# Editing a minibinder against a DUF7734 protein

The target is a DUF7734 domain-containing protein from an unclassified Pseudanabaena: MVRGICQRLEEYSIKYPQEVLFVRLEADGHFDEVAIFKGFSSSLMHPTAFDPDMPVIPDDAKILEVDRAKAPYNPKVPEYIERNITWAQFKKKMAKAGIKI

The starting binder has 81 residues: NEEEIEEIIEELTDIIAFLLSVFFDRNKGKNISDEVYEKIYKKIEEEVLKELKKILSKKSYSPNKANKIVIKLIQELINKL

Here is the predicted structure of the unmutated complex.
């Protein structure tokens, strides 16, 4: 069984509800930034797809960077745990947390 | 049952606040008055609650489907601002 990138990131966010993820990605030649919190994913640059089975982050997306911030997120005084984490680094973090890669 | 509904509402409150904070941080700049923020928050909360009640009353809902509908509704309401 193959799990998509979006599904795994959402699983992480459910396990760590004290964290907010900002994922910067490229898909089909377009940039996007996706915010993920408590299993909810929202594109910050594009409308949410109508189809509920279509992931916010396409499975073929190129993940550029991931940021981890403390929840609740306050944009005036953000508290970042880690910034500009590569996808390879974040995958290791998910694996250590027991999330299937 | 009422306990499940209350838990869902509390979780949605956190999600609405989060999405508004990020949306205004990334797209609308820094200086949104508290009065404008509160009006937008209340409108979003009211519309989300209406849709959630419809979804739950149908007995055929899926949690993943409900989450996507709620997120899409929040995004649409924010984009109308």
């Amino acid at each position: 069984m193959v799990r998509g990138i979006c599904q795994r990131l959402e699983e992480y966010s459910i396990k760590y509800p004290q964290e907010v993820l900002f994922v910067r990605l490229e898909a089909d030649g377009h940039f996007d930034e996706v915010a993920i919190f408590k299993g909810f994913s929202s594109s910050l640059m594009h409308p949410t797809a109508f189809d509920p089975d279509m992931p916010v982050i396409p499975d073929d997306a190129k993940i550029l960077e991931v940021d981890r911030a403390k929840a609740p997120y306050n944009p005036k005084v953000p508290e970042y745990i880690e910034r500009n984490i590569t996808w390879a680094q974040f995958k290791k973090k998910m694996a250590k947390a027991g999330i299937k890669i | 049952n009422e306990e499940e509904i209350e838990e869902i509402i509390e979780e949605l409150t956190d999600i609405i606040a989060f999405l508004l904070s990020v949306f205004f941080d990334r797209n609308k700049g820094k200086n949104i008055s508290d009065e404008v923020y509160e009006k937008i928050y209340k409108k979003i909360e009211e519309e989300v609650l209406k849709e959630l009640k419809k979804i739950l009353s149908k007995k055929s809902y899926s949690p993943n489907k409900a989450n996507k509908i709620v997120i899409k509704l929040i995004q649409e309401l924010i984009n109308k601002l």

Two binder helices meet the site. Helix 1 lies along a largely hydrophobic target surface that includes Phe22, Phe37, Phe40 and Tyr73, with the charged Glu33 and Lys38 alongside. Helix 3 also touches target Phe40, then reaches Ser42 and the target loop carrying Thr48, Phe50 and Pro52.

All structures and binding effects here are computed estimates that await experimental confirmation. Each step edits the reference, meaning the best binder so far.

1. Q: What is the expected outcome of changing glutamate 11 to arginine, arginine 26 to leucine and asparagine 27 to serine? A: Binding is likely impaired, and the starting design remains the reference. Leu26 cannot keep Arg26's salt bridge to target Glu33 or its hydrogen bond to target Tyr73, while Arg11 puts a positive charge near target Lys38. Either could hurt, but the variant has no reliable modelled position to confirm this.

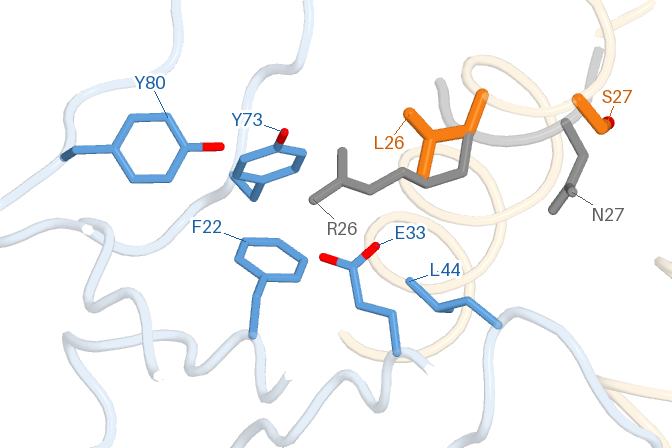
Arginine 26 to leucine and asparagine 27 to serine, overlaid on the reference pose near target Glu33, Leu44 and Tyr73, with old side chains gray, new ones orange and target residues blue. Throughout, dashed lines are the polar contacts of just the one model drawn; the text follows the consensus of the predictions, so the two can differ.

2. Q: Imagine the reference with leucine 12 changed to glutamine, aspartate 14 to proline and arginine 26 to histidine. How would its affinity compare? A: Predicted affinity is far lower, so the edits are dropped. In the reference, Leu12 touches target Phe40, while Asp14 and Arg26 pair with target Lys38 and Glu33. The variant cannot be placed with confidence. Losing those charges may matter, and proline may also distort helix 1.

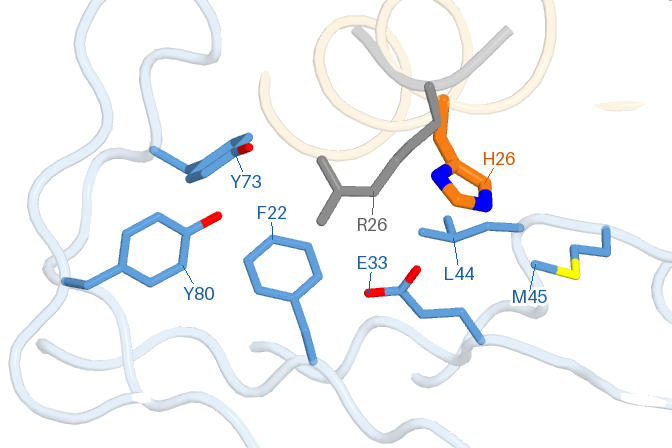
Arginine 26 to histidine, beside target Glu33, Leu44 and Tyr73.

3. Q: How would changing asparagine 67 to arginine and lysine 68 to arginine affect engagement with the target? A: It strengthens predicted engagement, and this variant becomes the reference. Arg67 keeps the contact with target Phe40 and adds Gly39. Arg68 stays against target Pro52, hydrogen-bonds to its backbone and reaches Met54. Arginine's length and hydrogen-bond donors plausibly suit these loops, though neither edit is tested alone. Elsewhere, binder Glu11 gains a salt bridge to target Lys38, and binder Ile8 replaces Leu12 against target Phe40.

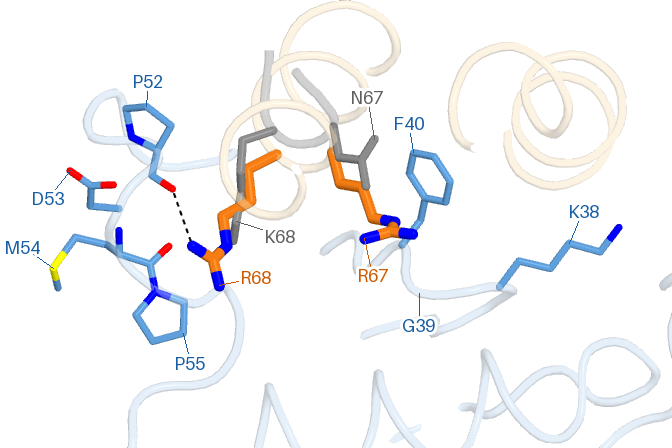
Asparagine 67 to arginine and lysine 68 to arginine, with target Gly39, Phe40, Pro52 and Met54.

4. Q: Does the leucine 19 to histidine variant bind more tightly than the reference? A: No, predicted binding is essentially unchanged, and leucine stays. Leu19 only grazes target Ser42, whereas His19 hydrogen-bonds to it. However, binder Gln75 loses its own bond to that serine, so the gain and loss may cancel.

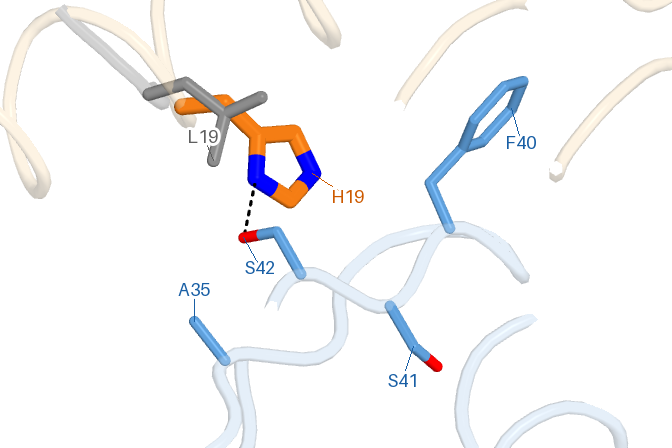
Leucine 19 to histidine, near target Phe40 and Ser42.

5. Q: Does changing aspartate 14 to lysine and arginine 68 to methionine compromise binding? A: Yes, the predicted loss is large, and neither edit is kept. Lys14 puts a like charge where Asp14 pairs with target Lys38. Methionine's side chain cannot donate Arg68's hydrogen bond to the backbone of target Pro52. Both are plausible causes, but the variant's placement is too uncertain to show new contacts.

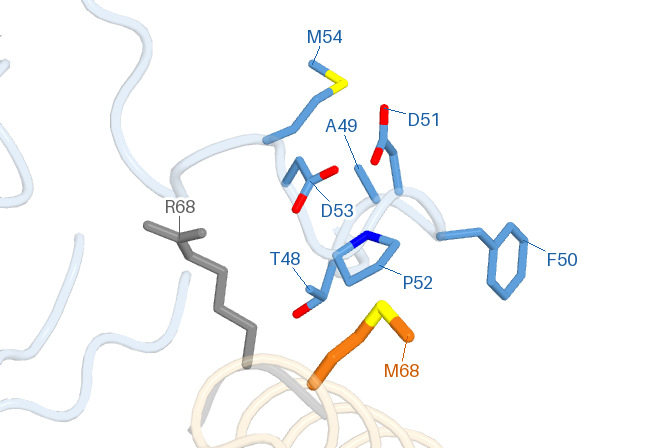
Arginine 68 to methionine, beside target Phe50, Pro52 and Met54.

6. Q: What outcome is expected from isoleucine 15 to proline? A: Binding is likely impaired, so the reference stands. Ile15 rests against target Phe37 and Phe40, but Pro15 reaches only Phe40. Binder Glu11 also loses its salt bridge to target Lys38, although some contacts form elsewhere. Proline's short reach and its tendency to disturb helices probably both count against it.

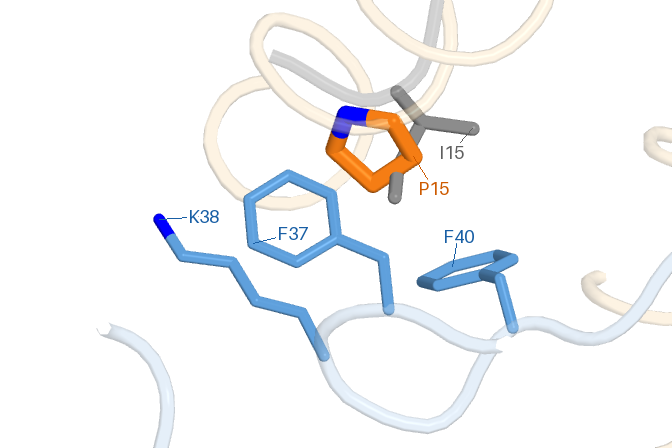
Isoleucine 15 to proline, with target Phe37, Lys38 and Phe40.

7. Q: Suppose the only edits are phenylalanine 18 to tyrosine and arginine 26 to lysine. How would affinity compare? A: Computed affinity is much lower, and the edits are discarded. Phe18 sits among target Val20, Phe22, Ala35, Phe37 and Tyr73, where an added hydroxyl may be costly to bury. Lys26 keeps the charge but may pair less well with target Glu33. Without a dependable model of the complex or separate edits, the cause stays open.

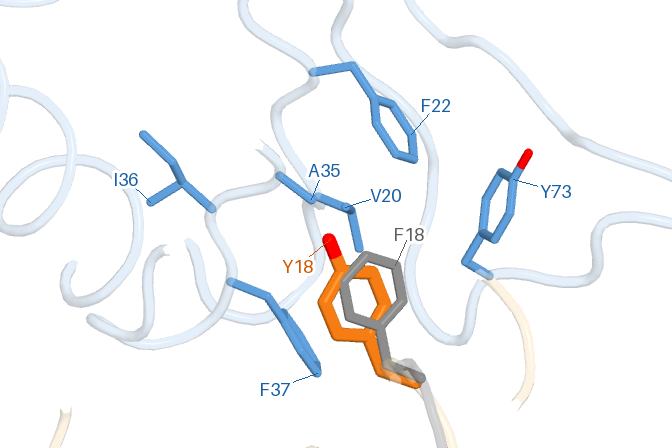
Phenylalanine 18 to tyrosine, among target Val20, Phe22, Ala35, Phe37 and Tyr73.

8. Q: How would glutamate 6 to aspartate, isoleucine 15 to proline and glutamine 75 to glutamate change engagement? A: They greatly weaken modelled engagement and are not kept. Position 6 has no lasting target contact either way, and Pro15 again misses target Phe37. Gln75 hydrogen-bonds to target Ser42, Thr48 and the Ser43 backbone, but Glu75 holds only Thr48. The loss exceeds that from Pro15 alone, perhaps because glutamate lacks glutamine's hydrogen-bond donor.

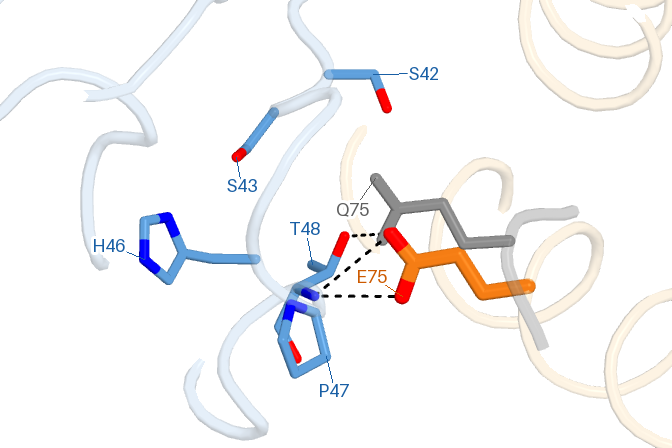
Glutamine 75 to glutamate, beside target Ser42, Ser43 and Thr48.

9. Q: Does a variant with valine 22 to phenylalanine and arginine 68 to methionine bind more tightly? A: No, it is predicted to bind far more weakly, and the reference is unchanged. The larger side chain at 22 gains target Glu33 and Ala35 but loses Tyr73. Met68 still touches target Pro52, without the backbone hydrogen bond or the Met54 contact. Crowding at 22, lost bonding at 68 or both could be responsible.

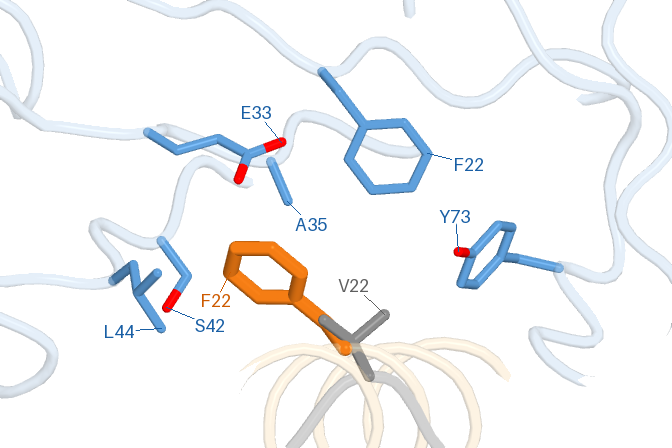
Valine 22 to phenylalanine, with target Phe22, Glu33, Ala35, Leu44 and Tyr73.

10. Q: Does asparagine 31 to aspartate compromise binding? A: No, predicted binding roughly matches the reference, which keeps asparagine. Neither side chain makes a steady target contact from this binder loop, which probably explains why the added charge matters little.

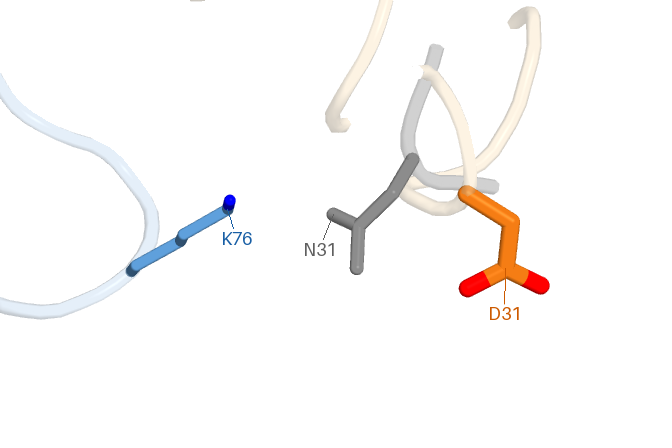
Asparagine 31 to aspartate, shown with target Lys76.

11. Q: What is the expected result of lysine 65 to glutamine? A: Binding is likely improved, and this becomes the reference. Both side chains lie against target Pro52, but the salt bridge to target Asp53 becomes a hydrogen bond. A neutral amide may suit this loop, although the contacts alone do not explain the gain.

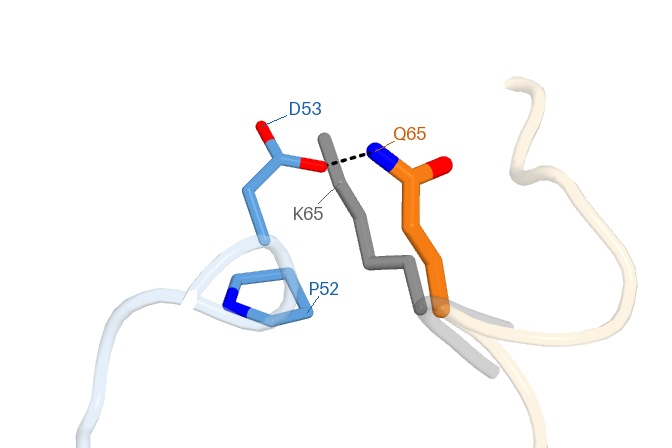
Lysine 65 to glutamine, beside target Pro52 and Asp53.

12. Q: Imagine a binder differing from the reference only by arginine 68 to tyrosine. How would its affinity compare? A: Expected affinity is far lower, so arginine stays. In the current reference, Arg68 forms a salt bridge with target Glu10, bonds to the backbone of target Pro52 and touches Pro52, Met54 and Pro55. Tyr68 trades all of this for contact with target Phe50. A rigid, neutral ring apparently cannot replace arginine's flexible reach and charge.

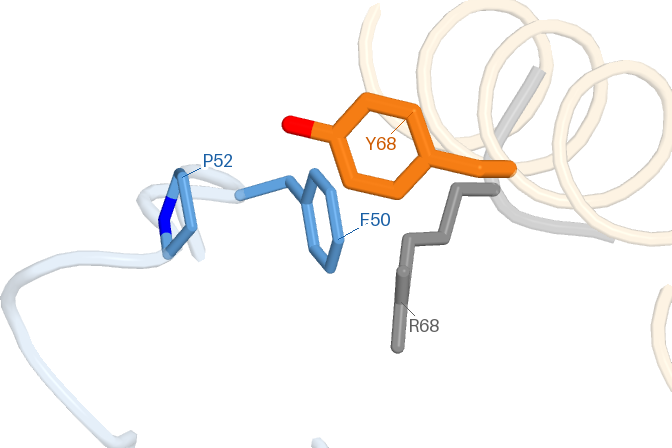
Arginine 68 to tyrosine, with the old binder overlaid on the new pose near target Phe50 and Pro52.

13. Q: How would glutamate 11 to isoleucine, leucine 19 to isoleucine and aspartate 25 to asparagine alter engagement? A: Predicted engagement weakens sharply, and all three are dropped. Ile11 still touches target Lys38 but cannot form the salt bridge. Position 19 remains marginal, while Asn25 keeps target Pro75 and adds a hydrogen bond to Tyr73. Binder Phe18 also loses target Phe22 and Tyr73. The lost charge pair and aromatic contacts may outweigh the new bond.

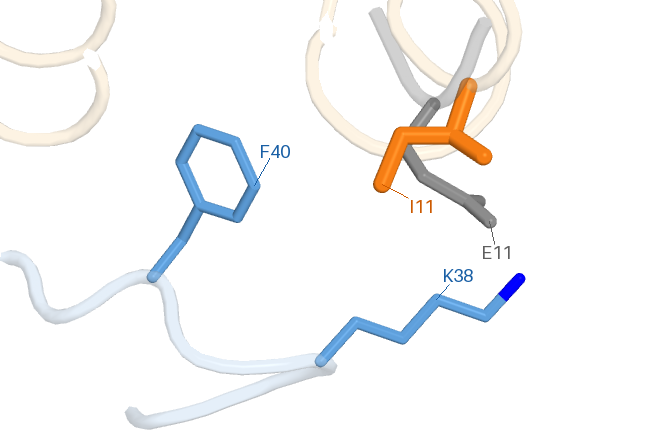
Glutamate 11 to isoleucine, beside target Lys38 and Phe40.

14. Q: With leucine 19 to histidine and aspartate 25 to tyrosine, does the binder hold more tightly? A: No, computed binding is much weaker, and the reference stands. His19 only brushes the target, while Tyr25 adds target Leu44 to its Pro75 contact. The binder shifts, so Ile15 leaves target Phe37, and Phe18 exchanges target Val20 and Phe22 for Ile36 and Phe40. Because His19 alone is neutral on an earlier reference, suspicion falls on the bulky Tyr25 or on the combination.

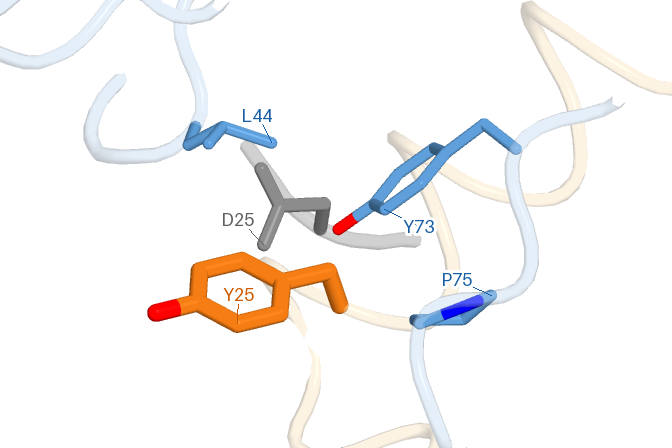
Aspartate 25 to tyrosine, with the old binder overlaid on the new pose near target Leu44, Tyr73 and Pro75.

15. Q: Do aspartate 14 to glutamate and aspartate 25 to isoleucine compromise binding? A: Yes, they are predicted to, and neither is carried forward. Glu14 preserves the salt bridge to target Lys38, and Ile25 still meets target Pro75, so the local contacts explain little. The cost may be indirect, since binder Phe18 again loses target Phe22 and Tyr73.

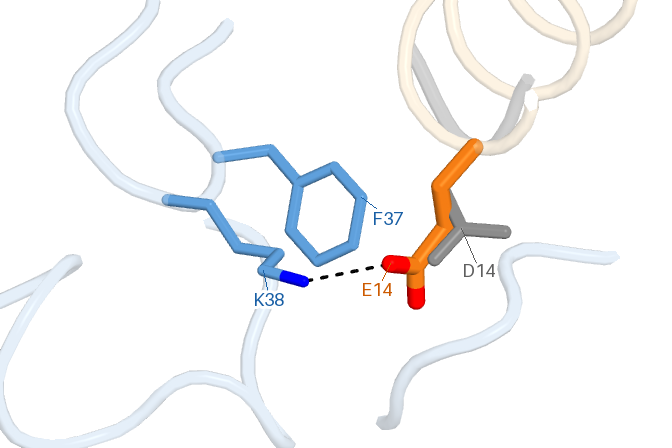
Aspartate 14 to glutamate, beside target Phe37 and Lys38.

16. Q: What is expected from aspartate 34 to serine, asparagine 64 to arginine and lysine 72 to asparagine? A: Binding is likely improved, and the variant becomes the reference. Asn64 scarcely reaches target Gln7, whereas Arg64 rests against it and forms a salt bridge with target Glu10. Asn72 keeps target Phe50 and the bond to the Thr48 backbone, while position 34 has no steady target contact. Binder Arg68 moves its backbone bond from target Pro52 to Met54 and reaches Val56. Arg64 is a plausible contributor, but no variant isolates it.

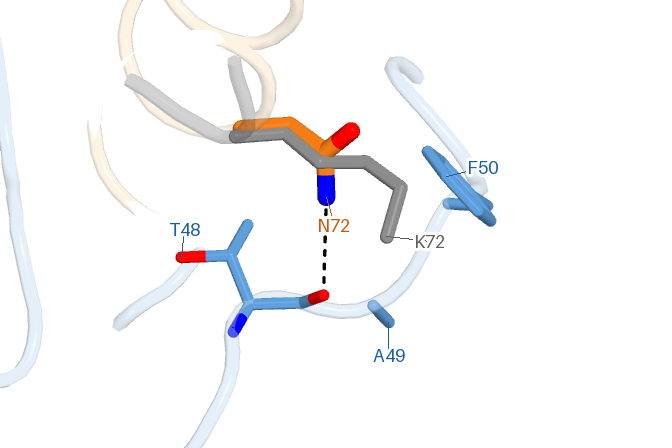
Lysine 72 to asparagine, beside target Thr48, Ala49 and Phe50.

The best design combines the edits of steps 3, 11 and 16, and is predicted to bind far better than the start, with a confidently modelled interface: NEEEIEEIIEELTDIIAFLLSVFFDRNKGKNISSEVYEKIYKKIEEEVLKELKKILSKKSYSPRQARRIVINLIQELINKL

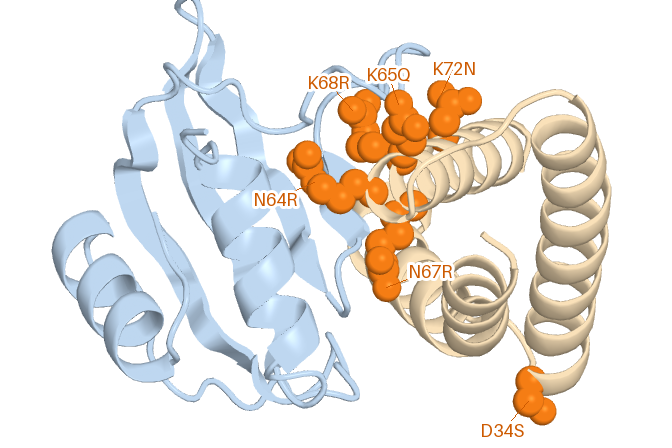
The final complex, with the target pale blue, the binder pale orange and side chains that differ from the start as orange spheres.

On binder helix 1, the predictions favor a hydrophobic core flanked by matched charges. Phe18 sits in the patch around target Phe22, Phe37 and Tyr73, Ile8 and Ile15 cover target Phe40, and Val22 meets target Leu44. Acidic residues at 11 and 14 pair with target Lys38, and arginine at 26 pairs with target Glu33.

On helix 3, they favor polar side chains that both lie against the target and donate hydrogen bonds. These are Arg64 for target Glu10, Gln65 for target Asp53, Arg67, Arg68 and Asn72 for the target's loop backbones, and Gln75 for target Ser42 and Thr48. Binder Ile71 adds hydrophobic contact with target Phe40.

The clearest things to avoid, each predicted from a lone edit, are proline at 15 and tyrosine at 68. Combined edits argue more tentatively against removing the charges at 11, 14, 25 and 26, adding a hydroxyl at 18, enlarging 22, or placing methionine at 68 or an acid at 75. Every variant that loosens binder Phe18 from its patch has weaker predicted binding, even when it gains contacts elsewhere.